# Editing a minibinder against 7,8-dihydroneopterin aldolase

The target is 7,8-dihydroneopterin aldolase from Enterobacteriaceae.

Target sequence: MDIIFIKELTIMTYVGVYNWEKNRLQKLVLDLEISWNNQLAAISDNVVNCLNYEIITEVVISLVTGKHFSLIETVAENISDQLISQFKIPWILIKVSKPSAIPQASNVGVIIERGKR

Starting binder sequence: DEEELKEAKKILRKARKFLKKEVKKGSKRAKKALKIVKKLLKAKDFKKVKGSNLFSKTFKNGDSSLISKNMLLVNNPEDGPLLFVKKGKFKLLQ

Modelled complex:
């Protein structure tokens, strides 16, 4: 099973629970690792691989930028649910980072893993 | 929300028009996508994706879709993605 990855996908969106966060775009950084099944591997031309990256990325962006989220955990859960259900992905690892959340830390975030390799 | 879903379904009507043209041109993938889009137009049980503007639908046979005002993804189990639409750009997938 091959692994497709998207590293440091950076999206500006509204996230958080505080009032000052409701009108200010914040950076979310996403790292995805996706196992790729044989159905999708049958389209193993370079063009097909580019299309899969593009569509997955556009879906992820749409999931994150549609409305305001309170929790990055919800962002991660939404992404895993939709990528698994829409693309029949057997396994996914998602890291959602919020670099600006804590001044004393360079990054804080969540990692979730769903499915079986 | 009924109103958000109604607004999102407008993209399905545009997709239907596009796909009918592609079917007349002989596209087998457009024919498959058109059948799913017709079912989506009649469906009432879309699931709201929490915290987003997206609605999801998966039929018992595995056909599935994500929709919003600005985005449409249509899939079947055999071929995967068939049609992707974003910001009025229609991409019929191989």
């Amino acid at each position: 099973m091959d692994i497709i990855f998207i590293k440091e996908l950076t999206i500006m969106t509204y996230v958080g629970v505080y009032n000052w966060e409701k009108n200010r775009l914040q950076k979310l950084v996403l790292d995805l690792e996706i196992s790729w099944n044989n159905q999708l591997a049958a389209i193993s031309d370079n063009v097909v691989n580019c299309l899969n990256y593009e569509i997955i990325t556009e879906v992820v962006i749409s999931l994150v930028t549609g409305k305001h989220f309170s929790l990055i955990e919800t962002v991660a859960e939404n992404i895993s649910d939709q990528l698994i259900s829409q693309f029949k992905i057997p396994w996914i690892l998602i890291k959602v980072s919020k670099p600006s959340a804590i001044p004393q830390a360079s990054n804080v975030g969540v990692i979730i893993e769903r499915g079986k390799r | 929300d009924e109103e958000e879903l109604k607004e999102a379904k407008k993209i399905l009507r545009k997709a239907r028009k596009f796909l009918k043209k592609e079917v007349k041109k002989g596209s087998k993938r457009a024919k498959k996508a058109l059948k799913i889009v017709k079912k989506l137009l009649k469906a009432k049980d879309f699931k709201k994706v929490k915290g987003s503007n997206l609605f999801s639908k998966t039929f018992k046979n595995g056909d599935s879709s994500l929709i919003s005002k600005n985005m449409l993804l249509v899939n079947n189990p055999e071929d995967g993605p068939l049609l992707f639409v974003k910001k009025g750009k229609f991409k019929l997938l191989q």

Every structure and binding outcome here is a computer prediction, not a measurement.

## The binder's strands along target Glu54 to Glu58

Would the starting binder bind better or worse after Pro77Lys and Lys91Arg?

Better, by prediction. Binder position 77 makes no lasting target contact with either residue, and Arg91 keeps the salt bridge that Lys91 makes to target Glu54. Arginine's broader charged group may suit that carboxylate, but the contacts do not reveal which edit helps. Both are kept, and this design becomes the reference, the best so far, on which trials are built and judged.

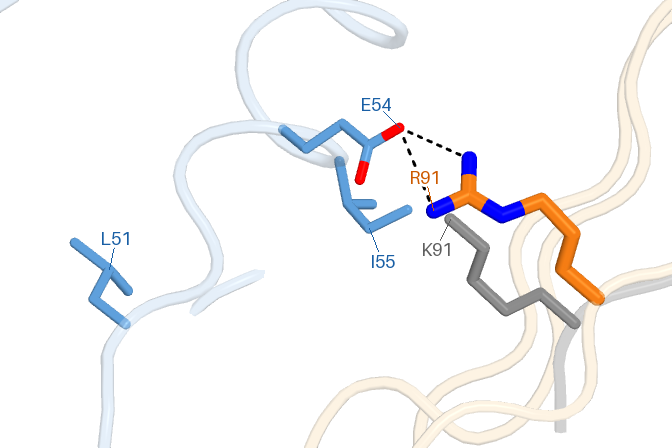
Lys91Arg near target Leu51, Glu54 and Ile55, with the old side chain gray, the new one orange and target residues blue. In every panel, a dashed line is a polar contact in that particular model; the text counts only contacts that most of the models share.

True or false: compared with the reference, Lys50His with Arg91Tyr changes binding very little.

False; predicted binding deteriorates sharply. Binder His50 retains the backbone hydrogen bond to target Asn78, but neutral Tyr91 gives up the Glu54 salt bridge and lies against target Ala42. The binder shifts, and its Asn53 leaves target Gly66 and Lys67. The lost charge pair may have helped position it.

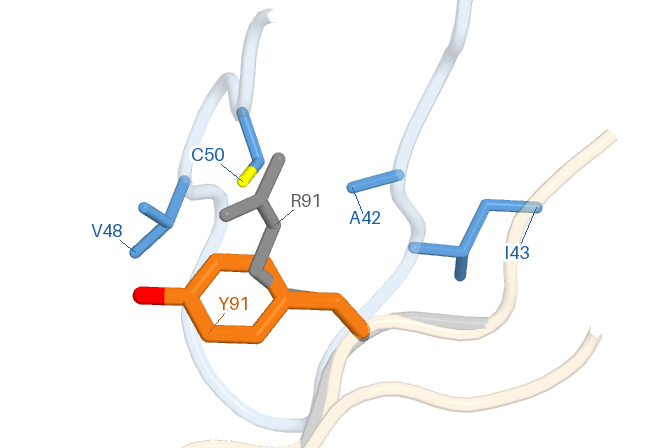
Arg91Tyr near target Ala42, Ile43 and Val48, with the old binder superimposed on the new pose.

Where does Leu82Ile with Phe84Tyr belong: stronger binder, weaker binder, or no change?

Weaker binder, as modelled. Binder position 82 has no persistent target contact either way. Tyr84 rests against target Ile55 and Glu58, as phenylalanine does, and adds a hydrogen bond to Glu58, while binder Asn75 settles against target Gln86. The new bond may not repay the cost of stripping water from the hydroxyl, or Ile82 may disturb the binder itself.

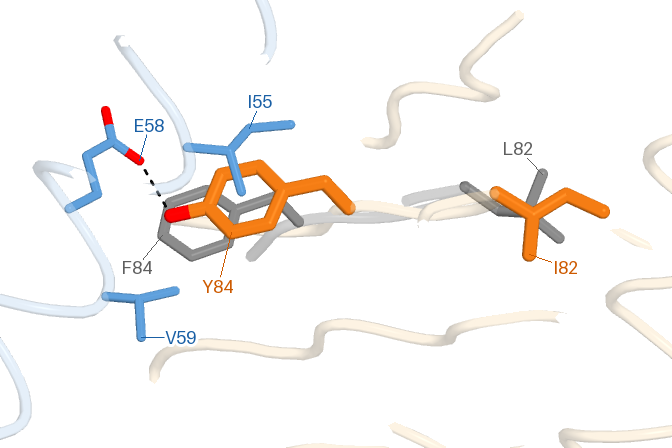
Phe84Tyr and Leu82Ile with target Ile55, Glu58 and Val59.

## The loop at target Lys67 and the hydrophobic face

Does the binder bind the target better with Ser52Glu and Gln94Leu?

No, it is predicted to bind far worse. Binder Ser52 only grazes target Leu63 and Lys67, whereas Glu52 presses against Leu63 and Phe69. Binder Asn53 loses its packing with target Gly66 and Lys67, and binder Leu54 leaves target Ser62. A larger, charged residue beside hydrophobic ones plausibly dislodges the loop, though Leu94 also loosens glutamine's contact with target Val48.

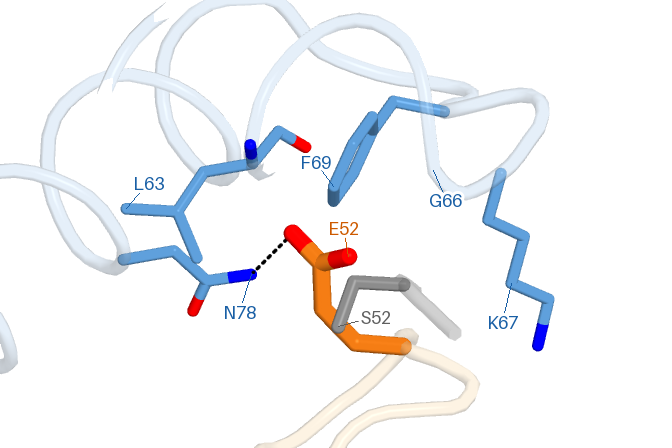
Ser52Glu among target Leu63, Lys67 and Phe69.

Would binding be better or worse after Phe84His and Gln94Phe?

Much worse, the prediction says. In the reference, binder Phe84 covers target Ile55 and Glu58, and Gln94 meets target Val48. The variant cannot be placed reliably, so its contacts are unknown. Smaller, more polar histidine is probably a poor partner for Ile55, but Phe94 may share the blame.

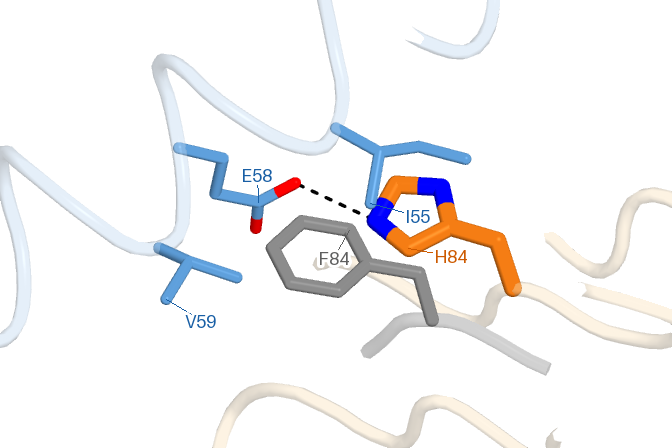
Phe84His beside target Ile55, Glu58 and Val59.

True or false: Glu4Tyr with Asn53Glu leaves binding much like that of the reference.

False; computed binding declines. Binder Tyr4 cannot replace Glu4's salt bridge to target Lys67. Binder Asn53 lies against target Gly66 and Lys67 and hydrogen bonds to the Gly66 backbone, while Glu53 merely brushes Lys67. Both edits remove contacts, and the relocated negative charge forms no replacement bridge.

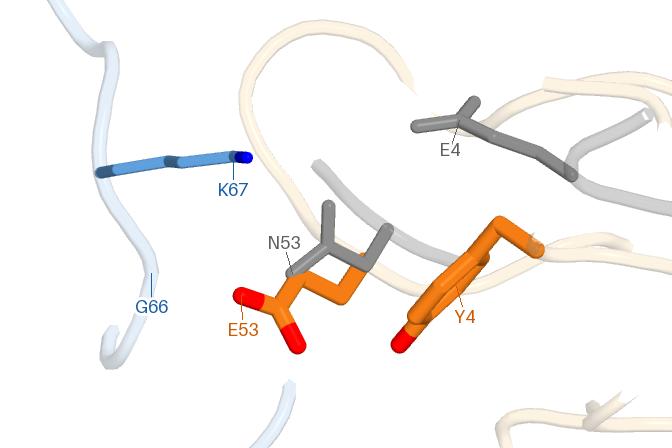
Asn53Glu and Glu4Tyr with target Gly66 and Lys67.

Does Lys48Tyr with Asn53Met give a stronger binder, a weaker binder, or no change?

A stronger binder, by prediction. Binder Lys48 puts a positive charge near target Lys67, whereas neutral Tyr48 just skims it. Met53 gives up the hydrogen bond to target Gly66 but still rests against Gly66 and Lys67, and binder Gly51 gains a backbone-to-backbone hydrogen bond with Lys67. Relief of repulsion is a plausible cause, though neither edit is tested alone. Both enter the reference.

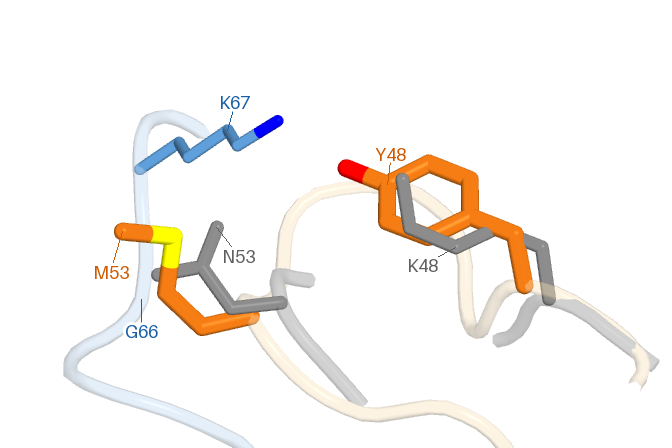
Asn53Met and Lys48Tyr with target Gly66 and Lys67.

## Around target Gln86, Phe87 and Ile55

Does the binder bind better with Leu73Tyr and Gln94Glu?

No, modelled binding is far worse. Binder Leu73 nestles against target Gln86 and Phe87, while Gln94 now only grazes target Val48. No dependable arrangement emerges for the variant. Tyrosine may be too bulky for leucine's place, though the new charge at position 94 could also matter.

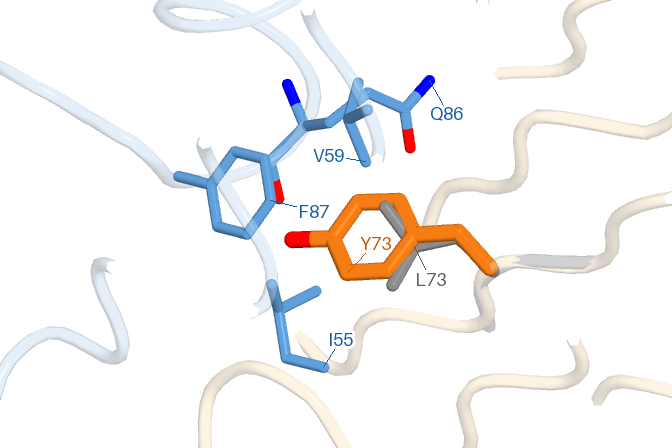
Leu73Tyr near target Val59, Gln86 and Phe87, with the variant superimposed on the reference pose.

Would the binder fare better or worse after Leu73Gln and Gln94Val?

Far worse, as computed. Its placement is again uncertain. Glutamine is near leucine in size, but offers a polar amide to target Phe87. Together, these trials suggest that binder position 73 needs both leucine's shape and its hydrophobicity, with the caveat that each also edits Gln94.

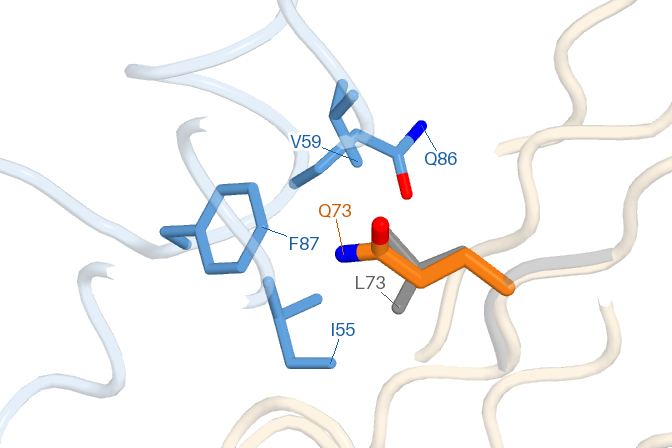
Leu73Gln near target Val59, Gln86 and Phe87, with the variant overlaid on the reference pose.

True or false: Ser64Glu with Lys86Arg makes little difference to binding.

False; predicted binding weakens. Binder Glu64 trades serine's hydrogen bond to target Gln86 for one to Ser85, lies against both residues and forms a salt bridge with target Lys88. However, binder Gly62 loses its backbone hydrogen bond to Lys88. Binder Arg86 also drops lysine's salt bridge to target Glu58, only skimming Glu58, Ile61 and Ser62. The losses apparently outweigh the gains, and keeping a charge does not ensure keeping its partner.

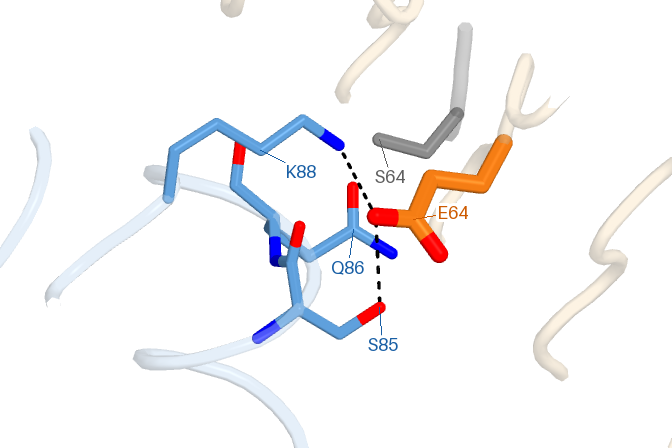
Ser64Glu beside target Ser85, Gln86 and Lys88.

Which bin fits Thr58Val with Leu93Met: stronger binder, weaker binder, or no change?

No appreciable change is predicted. Binder Met93 meets target Ile55 as leucine does. Binder position 58 stays peripheral, with threonine brushing target Gln86 and valine brushing Ser85 too. Binder Ser56 gains a hydrogen bond to target Gln82, without evident net benefit. These similarly sized replacements seem tolerated, but neither is kept.

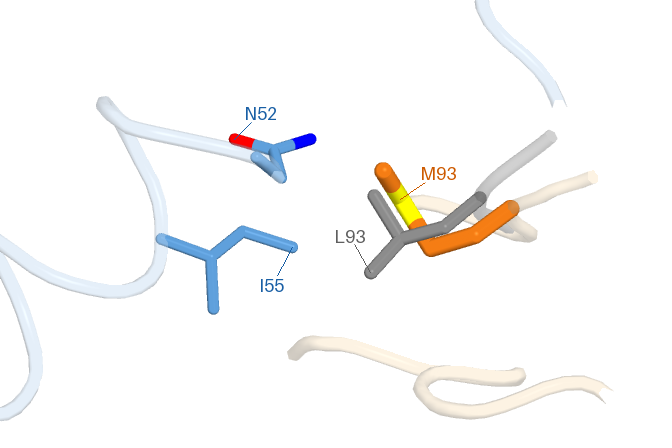
Leu93Met beside target Asn52 and Ile55.

Is binding better with Val49Tyr and Phe84Met?

No, it is expected to be much worse. Binder Val49 sits against target Asn78 and Gln82 in the reference, and the variant has no trustworthy placement. Tyrosine may crowd that site, while flexible methionine may cover target Ile55 and Glu58 less well than a flat ring. Tyrosine, histidine and methionine at binder position 84 all accompany losses, hinting that a nonpolar ring suits it.

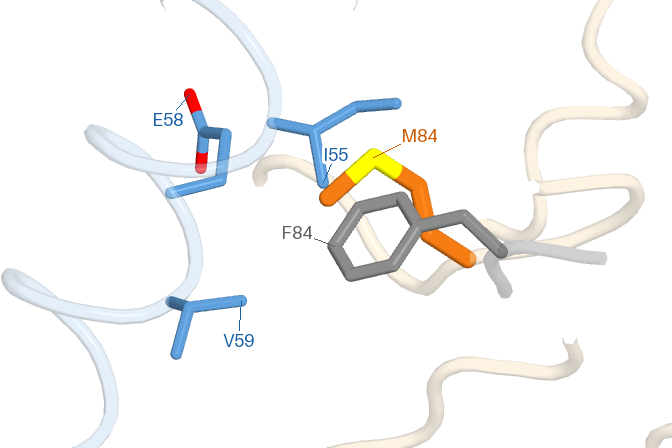
Phe84Met beside target Ile55, Glu58 and Val59.

## The binder's loop and strands from target Gly66 to Lys88

Would the binder bind better or worse after Met53Asn and Ser56Thr?

Worse, by prediction. Binder Asn53 recovers its hydrogen bond to the target Gly66 backbone and stays against Gly66 and Lys67. Thr56, like serine, lightly contacts target Gln82 and Gln86, but binder Ser65 loses its backbone hydrogen bond to Gln86. Threonine's extra methyl might nudge the strands, though the two edits' effects are not separated.

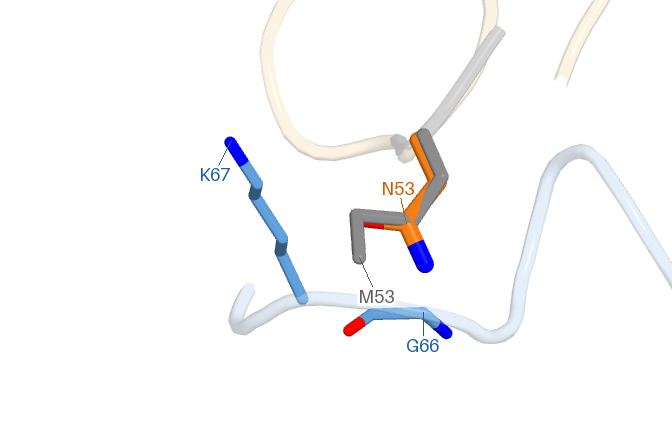
Met53Asn beside target Gly66 and Lys67.

True or false: Tyr48Trp with Val49Tyr hardly alters binding.

False; modelled binding falls steeply. In the reference, binder Tyr48 only skims target Lys67, while Val49 fits against target Asn78 and Gln82. The variant's contacts cannot be read with confidence. Both trials containing Val49Tyr end this way, which suggests limited room there, although each includes another edit.

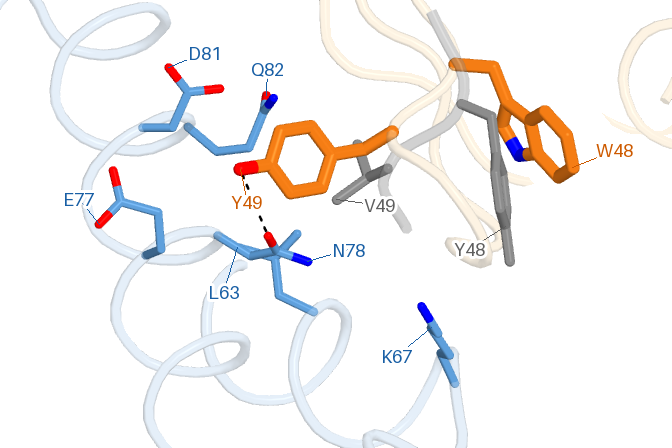
Val49Tyr and Tyr48Trp near target Lys67, Asn78 and Gln82.

Should Lys50Phe with Lys57Glu be sorted as stronger, weaker or unchanged?

Much weaker, as computed. Binder Phe50 keeps the backbone hydrogen bond to target Asn78 and adds contact with Thr74, while Glu57 loses lysine's faint contact with target Gln86. Binder Met71 gains packing against target Val59 and Ser62. Yet binder Glu4 and Gly51 lose their bonds to target Lys67, and binder Val49 leaves Asn78. The added packing seems poor compensation for a disturbed loop.

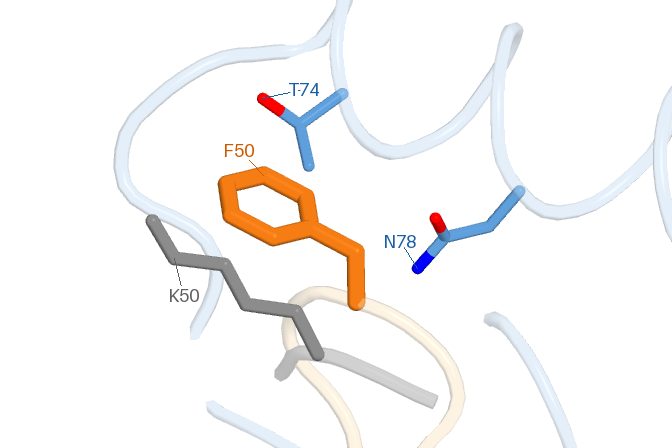
Lys50Phe beside target Thr74 and Asn78.

Does the binder bind the target better with Met53Asn and Asn75Ser?

Yes, predicted binding improves. Binder Asn53 lies against target Gly66 and Lys67 as methionine does, this time without a hydrogen bond. Ser75 keeps the hydrogen bond to the target Gln86 backbone but drops asparagine's other bond to that residue. Binder Ser64 gains a hydrogen bond to target Lys88, and binder Arg91 takes over the salt bridge to target Glu58 from binder Lys86, which now simply rests there. Binder Val49 leaves target Gln82.

Since Met53Asn accompanies a loss when paired with Ser56Thr, the partner edit evidently matters, and the smaller Ser75 may let the strands settle more favorably. Both edits enter the reference.

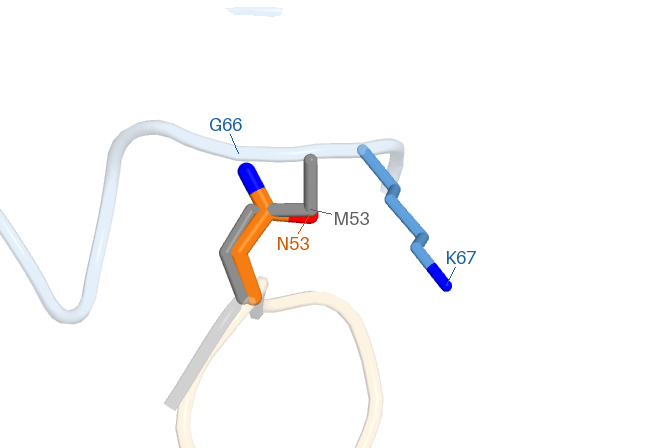
Met53Asn with target Gly66 and Lys67.

Would binding be better or worse after Ser52Thr and Ser75Pro?

Far worse, as modelled. Binder Pro75 loses serine's hydrogen bond to the target Gln86 backbone and, lacking an amide hydrogen, may distort its strand. Binder Ser64 and Ser65 lose their bonds to target Lys88 and Gln86, respectively. Thr52 presses on target Leu63, which serine only grazes, and binder Val49 leaves target Asn78. New contacts from binder Met71 to target Ser62 and binder Lys86 to the target Glu58 backbone apparently cannot compensate.

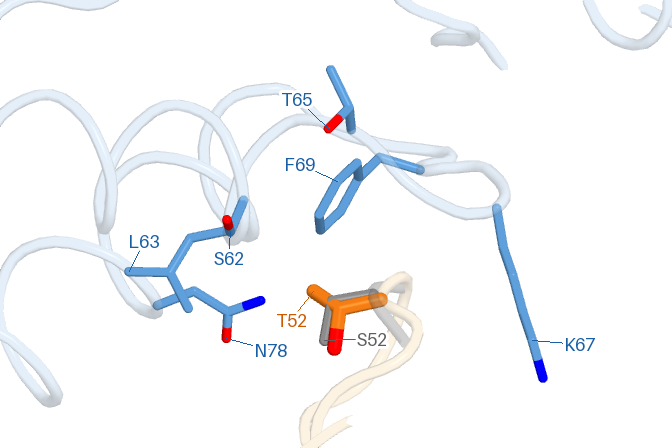
Ser52Thr among target Ser62, Leu63, Lys67 and Phe69.

True or false: Leu66Tyr with Ser75Tyr changes binding very little.

False; predicted binding deteriorates greatly. In the reference, binder Leu66 lies against target Gln82 and Gln86, and Ser75 bonds to the Gln86 backbone. The variant finds no convincing position. Two large rings around the same target residue probably overcrowd it, though either might suffice.

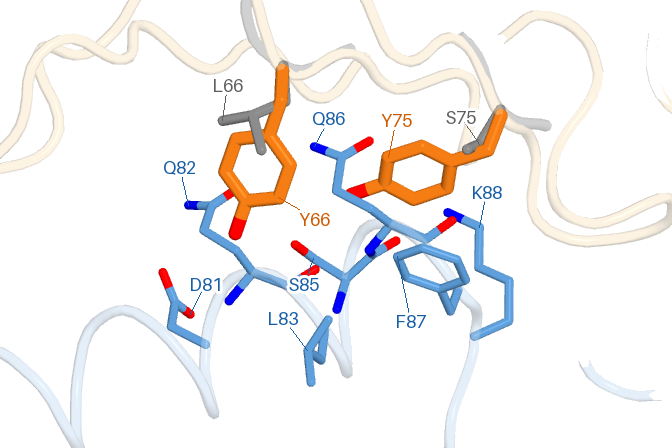
Leu66Tyr and Ser75Tyr near target Gln82, Gln86 and Phe87, with the variant superimposed on the reference pose.

## The whole interface

The best design is the reference formed by Met53Asn and Asn75Ser, and it is predicted to bind far better than the start. It carries Lys48Tyr, Asn75Ser, Pro77Lys and Lys91Arg, with position 53 back to asparagine.

Final binder sequence: DEEELKEAKKILRKARKFLKKEVKKGSKRAKKALKIVKKLLKAKDFKYVKGSNLFSKTFKNGDSSLISKNMLLVSNKEDGPLLFVKKGKFRLLQ

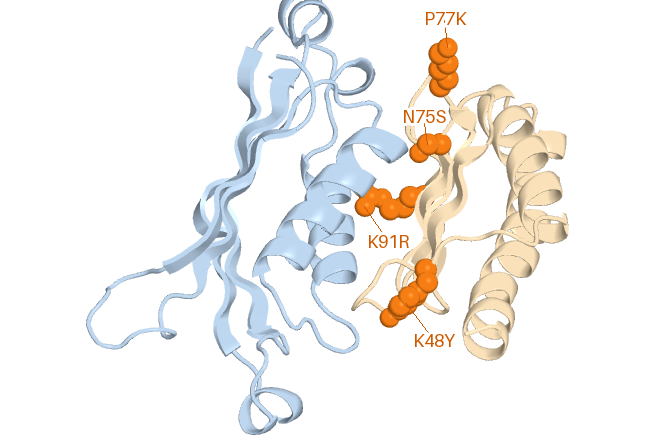
The final complex, with the target pale blue, the binder pale orange and side chains that differ from the start as orange spheres.

Because the edits come in pairs, preferences at single positions remain inferences. The predictions favor a hydrophobic center: binder Phe84 against target Ile55, Met71 against Val59, Leu73 and Pro81 against Phe87, and Leu66 against Gln82 and Gln86. Around it they favor complementary charges, with binder Arg91 meeting target Glu54 and Glu58, binder Glu4 meeting target Lys67, and a neutral residue at binder position 48.

They also favor small polar residues at binder positions 64 and 75, which join the Gly62 and Ser65 backbones in hydrogen bonding around target Gln86 and Lys88. The binder's loop does best with compact Val49 and Ser52, its backbone bonded to target Lys67, His68 and Asn78, and its Asn53 and Leu54 resting on target Gly66 and Leu63, respectively.

The predictions argue against bulky rings at binder positions 49, 66, 73 and 75, proline at 75, added polarity at 73 or 84, and edits that gain a local contact at the cost of backbone hydrogen bonds elsewhere.